Q: An aspartate on a helix of the bacterial tRNA threonylcarbamoyladenosine biosynthesis protein TsaE marks one edge of the site for a 74-residue minibinder.

The target sequence is: MAIVSKSVNETHQAAEKILKGLKKGDVVFLNGDLGVGKTEMVKGFVKALGGSVDDVQSPTYLSALSYLIPNSFVVHVDFYKYKKSKSFMQSFIIEYLEQDPHLIFVEWGHEISSGFVVININEINGKRHISVLKNER

The starting binder is: MTDEEQRGLARAYFDRAVANGEYVGRSQSEAFEKARELLTGEELYEAYEGARDFQMFMVLVYKKLLAALARRAQ

The two are predicted to dock like this:
Amino acid sequence: MAIVSKSVNETHQAAEKILKGLKKGDVVFLNGDLGVGKTEMVKGFVKALGGSVDDVQSPTYLSALSYLIPNSFVVHVDFYKYKKSKSFMQSFIIEYLEQDPHLIFVEWGHEISSGFVVININEINGKRHISVLKNER
Amino acid sequence: MTDEEQRGLARAYFDRAVANGEYVGRSQSEAFEKARELLTGEELYEAYEGARDFQMFMVLVYKKLLAALARRAQ
């Protein structure tokens, strides 16, 4: 799936469209340069799931944040500030998966993203080019 | 511990996290207030004891709240 976004609203609409192909328990990696719109994409997902966009912020120094949605929750992880082993990052995610979240969103975790849903966001000529890679399980 | 002591520990943990600048979303704050109303002291204390950090504590509290709300809807 590939989508071009020209605005925050279109990025949120892209998240809504991508969400239709996700399943409960999915771990969704968001790849892209700093400031490209990874956290804005998470806002789009939280909004589409019935949560409050105002809850969403970058988890950078906190490593993980949780956002409430009707009858469930999502987890938002950011490994940017952690210089940890792959095994640490995997264990961190597994610990949250044990709590049965609806989804886990991961920024700055590309080293452990193989086999999961991966969203790539690139800025080209002022537009966001959003591509989705899903590995069947 | 008494029910009031268990509730007090959970509230104190929440208050300390806020004072220390931990992330607390508006929805989490609202859920915690509702959880204090609907959960027993034992349930709140279990979330407190079961969590390695504040965000996990909020997750555990919310899961218990959802279970309590589901029971009330029966």

How do they meet?

A: That aspartate, Asp55, hydrogen-bonds with the binder's helix 2 and the loop before it. The binder's helix 4 lies across target strands bearing Ser66, Leu68 and Phe73, and a target helix bearing Glu95 and Gln99. Every structure and outcome here is a prediction, with no measurement behind it. Each step is compared with the reference, the best design so far.

Q: What do A31V, R52K and K63L do to the starting binder?

A: Binder Ala31 grazes target Leu68, Arg52 forms a salt bridge with target Glu95, and Lys63 rests on target Phe73 while hydrogen-bonding to Gln99. The variant ranks far worse. It has no reliable placement on the target. Leucine cannot make lysine's side-chain hydrogen bonds, which may matter, but the changes cannot be separated.

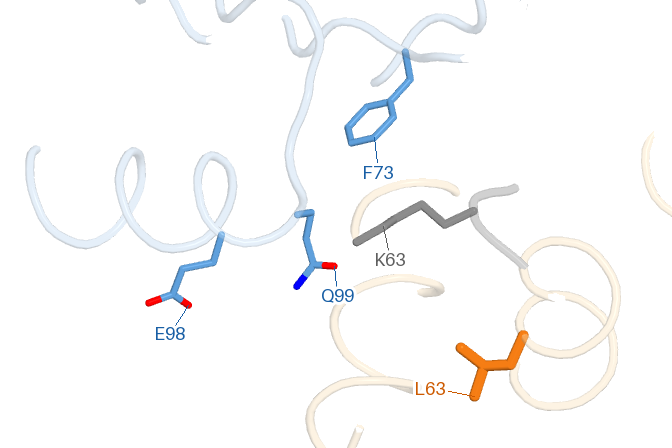
K63L overlaid on the reference pose, with the old side chain gray, the new one orange, and target Phe73, Glu98 and Gln99 blue. Only one of the repeated predictions is pictured each time, with dashes for its possible hydrogen bonds; only those that persist from model to model count as bonds in the text.

Q: What about Y23L, Y62H and K63Y?

A: Besides Lys63, this replaces binder Tyr23 and Tyr62, which hydrogen-bond to the target backbone at Asp55 and Ile69 respectively. The design is far less likely to bind, by the model. No dependable pose emerges, perhaps because several polar anchors change at once.

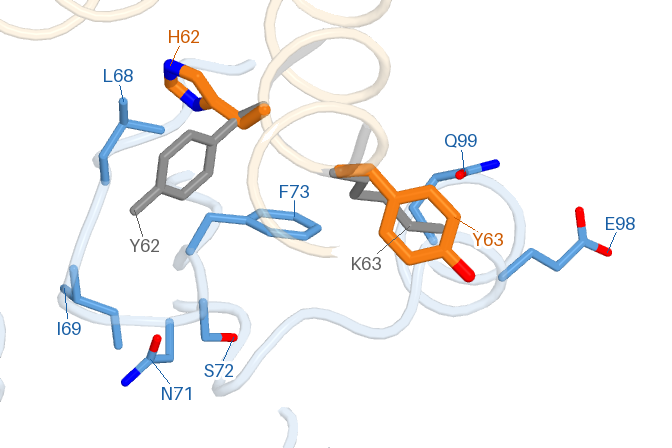
K63Y and Y62H overlaid on the reference pose, near target Ile69, Phe73 and Gln99.

Q: And L60R alone?

A: Binder Leu60 only brushes target Gln99. The change is predicted to impair binding. Arginine makes equally little contact, while binder Lys63 loses its packing on Phe73 and its bond to the Gln99 side chain. The added positive charge may displace that lysine.

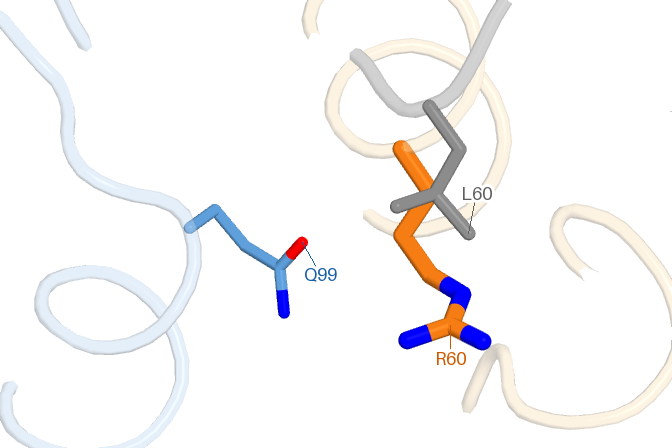
L60R beside target Gln99.

Q: How does S27R fare?

A: Binder Ser27 hydrogen-bonds to target Asp55 through both backbone and side chain, and touches Leu68. The variant is far inferior by the score. Arginine lies against target Ser52 and Asp55 without those bonds or a salt bridge, so in this setting it seems to give up more than it gains.

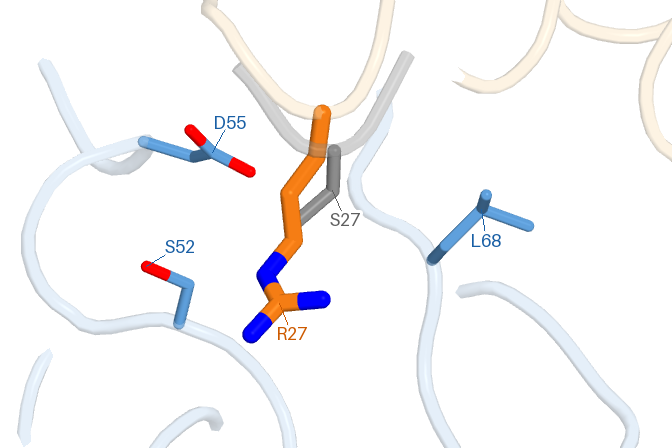
S27R near target Ser52, Asp55 and Leu68.

Q: What if S27R comes with D53H and L60R?

A: Ser27 holds target Asp55, while binder Asp53 and Leu60 skim target Tyr96 and Gln99. This is expected to be a much weaker binder. Its placement is uncertain, though two of the changes are already unfavorable separately.

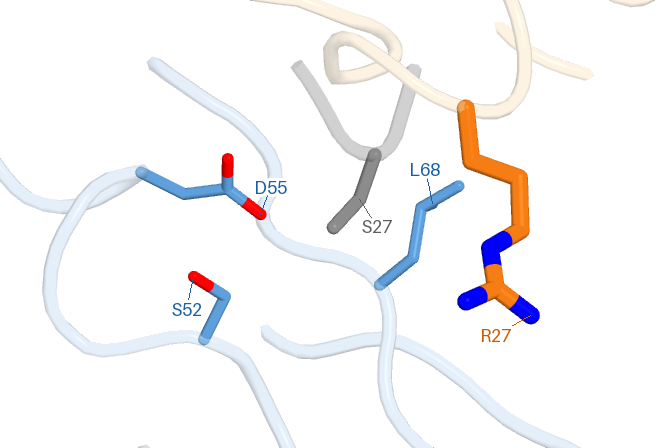
S27R overlaid on the reference pose, with target Ser52, Asp55 and Leu68.

Q: What does G25S do?

A: Gly25, in the binder loop before helix 2, hardly reaches target Asp55. The variant ranks better and becomes the reference. Serine settles against Asp55, plausibly adding a little contact while restraining a flexible loop.

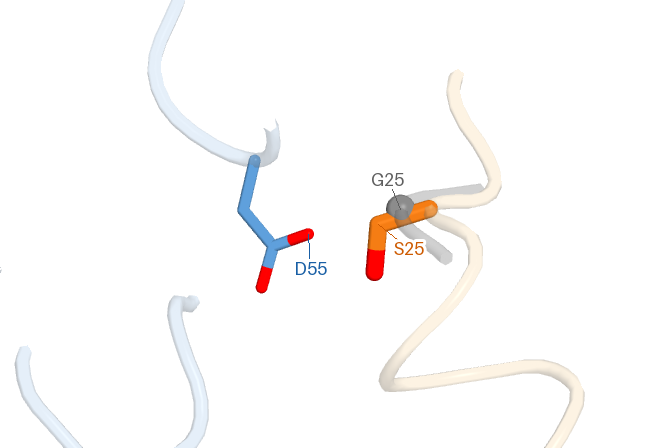
G25S beside target Asp55.

Q: With Ser25 carried forward, what about G21N?

A: Binder Gly21 is a loop residue with no lasting target contact. The design ranks about the same, so the reference stays. Asparagine finds no steady partner either, which probably explains the indifference.

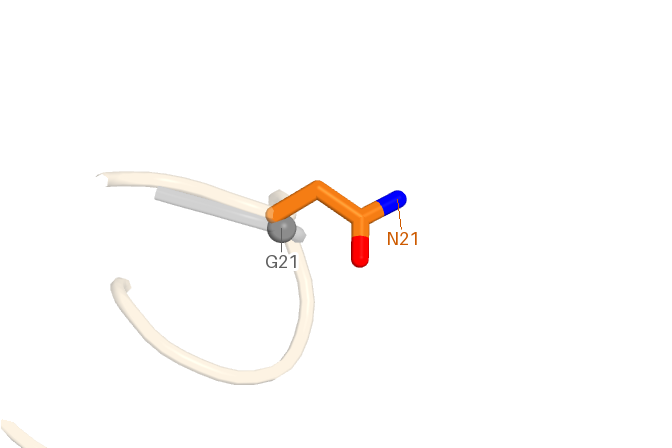
G21N, with no target residue close enough to draw.

Q: How do Y23W, S27A and V59F turn out?

A: Binder Tyr23 and Ser27 bond to target Asp55, and Val59 sits against target Phe73 and Gln99. Together the changes are predicted to impair binding severely. The model finds no convincing arrangement. Lost hydroxyls or crowding by the larger rings could be responsible.

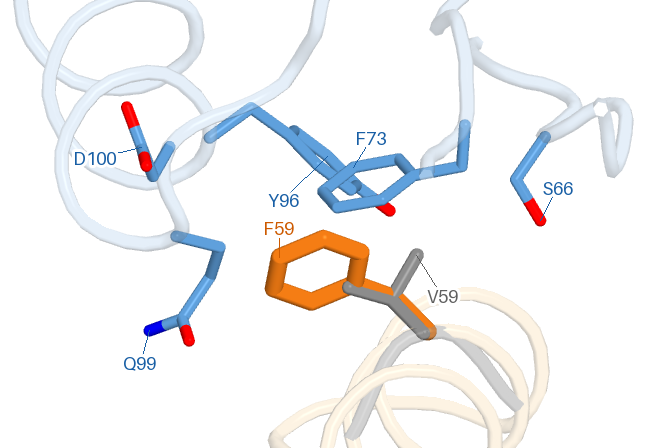
V59F overlaid on the reference pose, near target Phe73, Tyr96 and Gln99.

Q: And S25G with Y62F and K63Y?

A: Binder Ser25 touches target Asp55, Tyr62 bonds to the Ile69 backbone, and Lys63 bonds to Gln99. This step ranks far worse. The pose is too uncertain to read, but the variant undoes the earlier gain and removes the hydroxyl and amine that likely secure helix 4.

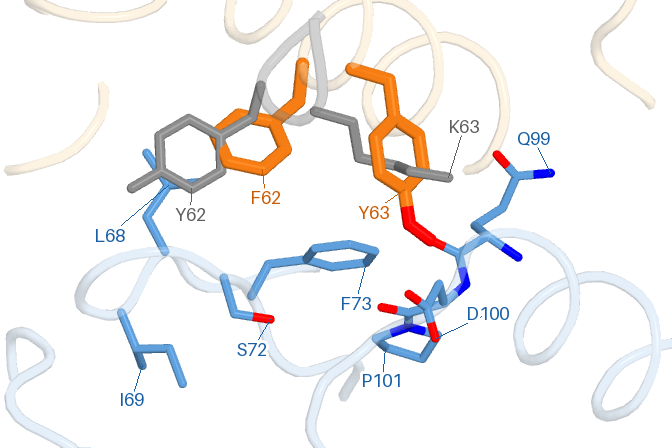
K63Y and Y62F near target Leu68, Ile69, Phe73 and Gln99.

Q: What happens with S25E?

A: Binder Ser25 lies against target Asp55. With glutamate, the design is much less likely to bind, by the model. Glu25 makes no steady contact, and binder Gln28 and Gln55 lose hydrogen bonds to target Ser66, although helix 4 gains some packing. Repulsion from Asp55 may shift the binder.

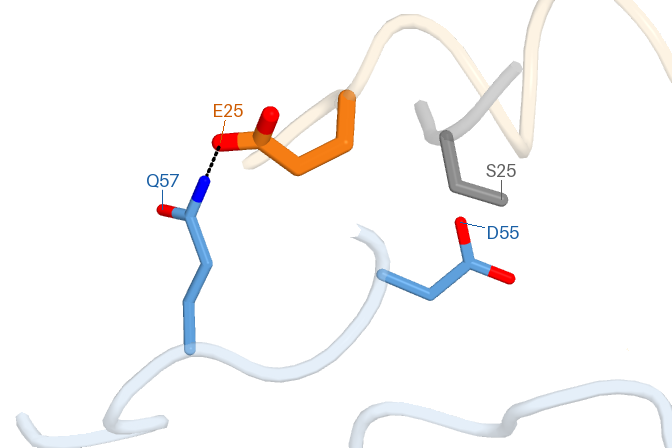
S25E near target Asp55 and Gln57.

Q: What of S25G, K63S and L66T?

A: Binder Ser25 meets target Asp55, Lys63 meets Phe73 and Gln99, and Leu66 meets Asn71. The result is far inferior by the score. Gly25 loses contact, Ser63 bonds to the backbone of Gln99 but not its side chain, and Thr66 adds target Ser72. As with S25E, bonds to target Ser66 disappear while helix 4 gains packing, suggesting that extra packing does not replace them.

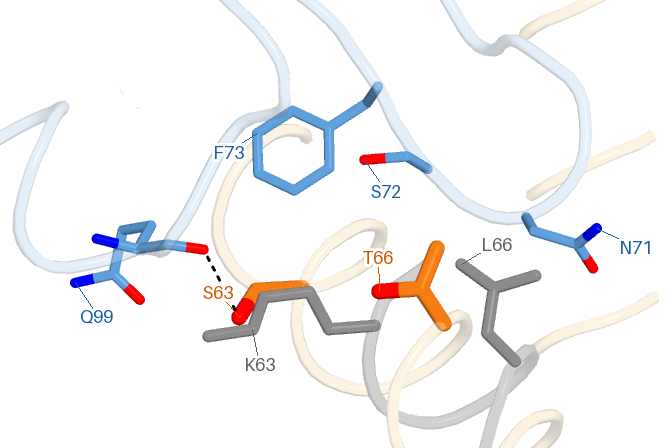
K63S and L66T with target Asn71, Ser72, Phe73 and Gln99.

Q: How about S27Q, D53L and L66F?

A: Binder Ser27 bonds to target Asp55, Asp53 grazes Tyr96, and Leu66 leans on Asn71. The variant is expected to be a far weaker binder. No trustworthy pose results, so contacts cannot identify the cause.

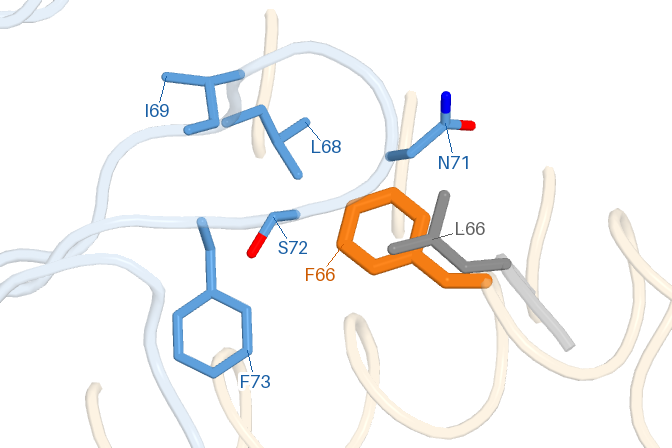
L66F near target Asn71, Ser72 and Phe73.

Q: What do Y23F, S27D and L60F give?

A: Binder Tyr23 and Ser27 both hydrogen-bond to target Asp55, and in this reference Leu60 rests on target Gln99. The design ranks much worse. Phe23 keeps its packing and adds target Leu62 but loses the backbone bond, Asp27 puts a negative charge beside Asp55, and Phe60 stays on Gln99. Repulsion and lost hydrogen bonds are the likely costs.

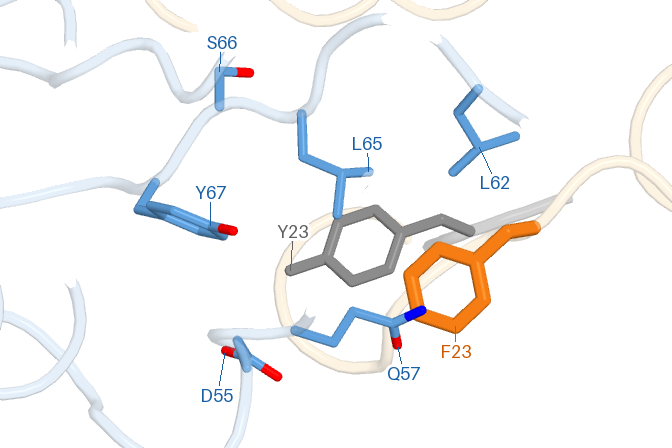
Y23F among target Asp55, Gln57, Leu62 and Leu65.

Q: And K63H by itself?

A: Binder Lys63 lies on target Phe73 and bonds to both the backbone and side chain of Gln99. The change is predicted to impair binding greatly. Histidine retains Phe73 and the backbone bond but loses the other Gln99 contacts. Lysine's long, flexible reach seems to suit this spot.

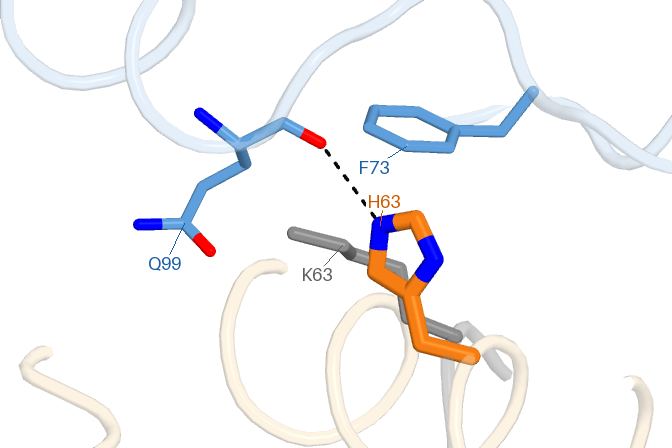
K63H with target Phe73 and Gln99.

Q: What about S27R, M58I and L60F?

A: Binder Ser27 bonds to target Asp55, Met58 has no stable contact, and Leu60 touches target Gln99. This design is superior by the score and becomes the reference, keeping all three changes. Arg27 forms a salt bridge with Asp55 and lies against target Ser52 and Leu68. Ile58 brushes Leu68, Phe60 rests on Gln99, and binder Tyr23 gains target Tyr67. Binder Gln28 and Gln55 release the side chain of target Ser66 but keep its backbone.

Q: Why does that differ from S27R alone?

A: The salt bridge is absent in that earlier step. Ser25, Ile58 or Phe60 may help position the arginine, but no variant isolates the cause.

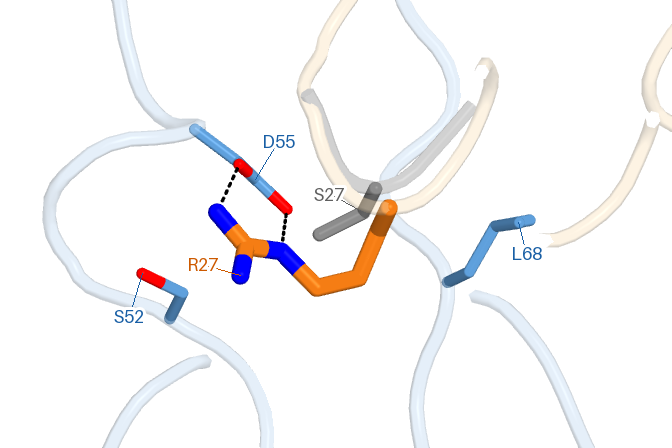
S27R with target Ser52, Asp55 and Leu68.

Q: From there, what do R27N, V59A and Y62N do?

A: Binder Arg27 pairs with target Asp55, Val59 contacts Phe73 and Gln99, and Tyr62 covers Leu68 and Ser72 while bonding to Ile69. The variant is far less likely to bind, by the model. It cannot be placed reliably, possibly because the smaller side chains remove both charge pairing and hydrophobic surface.

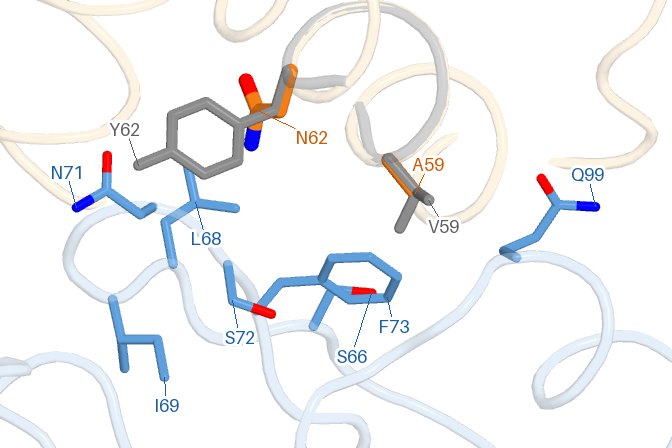
Y62N and V59A overlaid on the reference pose, near target Leu68, Ile69, Phe73 and Gln99.

Q: How do R27I, Q28A and R52A fare?

A: Binder Arg27 and Arg52 form salt bridges with target Asp55 and Glu95, and Gln28 bonds to the target backbone at Ser66. This is expected to be a much weaker binder. Ile27 keeps only Leu68, Ala28 scarcely reaches it, and Ala52 has no steady partner. Binder Met56 and Val59 also lose some packing. The missing polar links probably matter, though their shares are unknown.

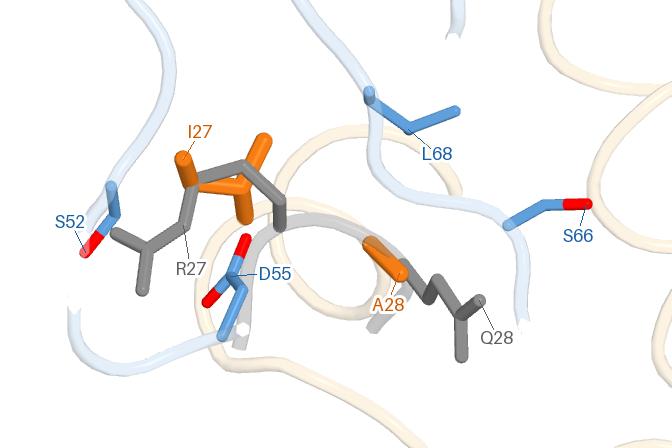
R27I and Q28A near target Ser52, Asp55, Ser66 and Leu68.

Q: And Y23F alone?

A: Binder Tyr23 bonds to the backbone of target Asp55 and nestles against that residue, Gln57, Leu65 and Tyr67. The variant ranks worse. Phenylalanine loses the bond and Tyr67, while binder Arg27 gives up its salt bridge and Leu68 and touches target Gly51. The hydroxyl appears to help organize this whole corner.

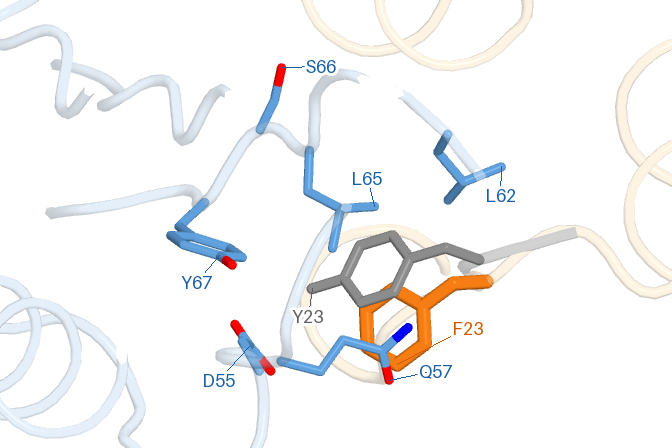
Y23F among target Asp55, Gln57, Leu65 and Tyr67.

Q: Which design is best overall?

A: The one carrying G25S, S27R, M58I and L60F. It ranks better than the start, and its interface is predicted with confidence.

Its sequence is: MTDEEQRGLARAYFDRAVANGEYVSRRQSEAFEKARELLTGEELYEAYEGARDFQMFIVFVYKKLLAALARRAQ

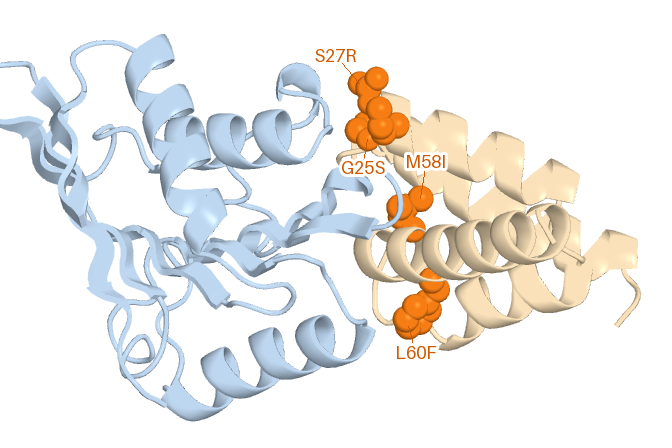
The whole final complex, with the target pale blue, the binder pale orange, and side chains that differ from the start as orange spheres.

Q: What does this target want from a binder?

A: Around target Asp55, the predictions favor a tyrosine at binder position 23 for its hydroxyl, a small neutral serine at 25, and an arginine at 27 provided it can form the salt bridge, as it does alongside Ser25, Ile58 and Phe60. At target Phe73 and Gln99, they favor a long hydrogen-bond donor, lysine, at binder position 63.

The best design also keeps binder Gln28 and Gln55 on the backbone of target Ser66, Arg52 paired with target Glu95, and Tyr62 bonded to target Ile69, with binder Met56, Val59 and Leu66 supplying hydrophobic packing. Support for these is less direct, since none is changed alone.

The predictions disfavor acidic side chains near Asp55, arginine at binder position 60, and trading hydrogen bonds to the target backbone for extra packing.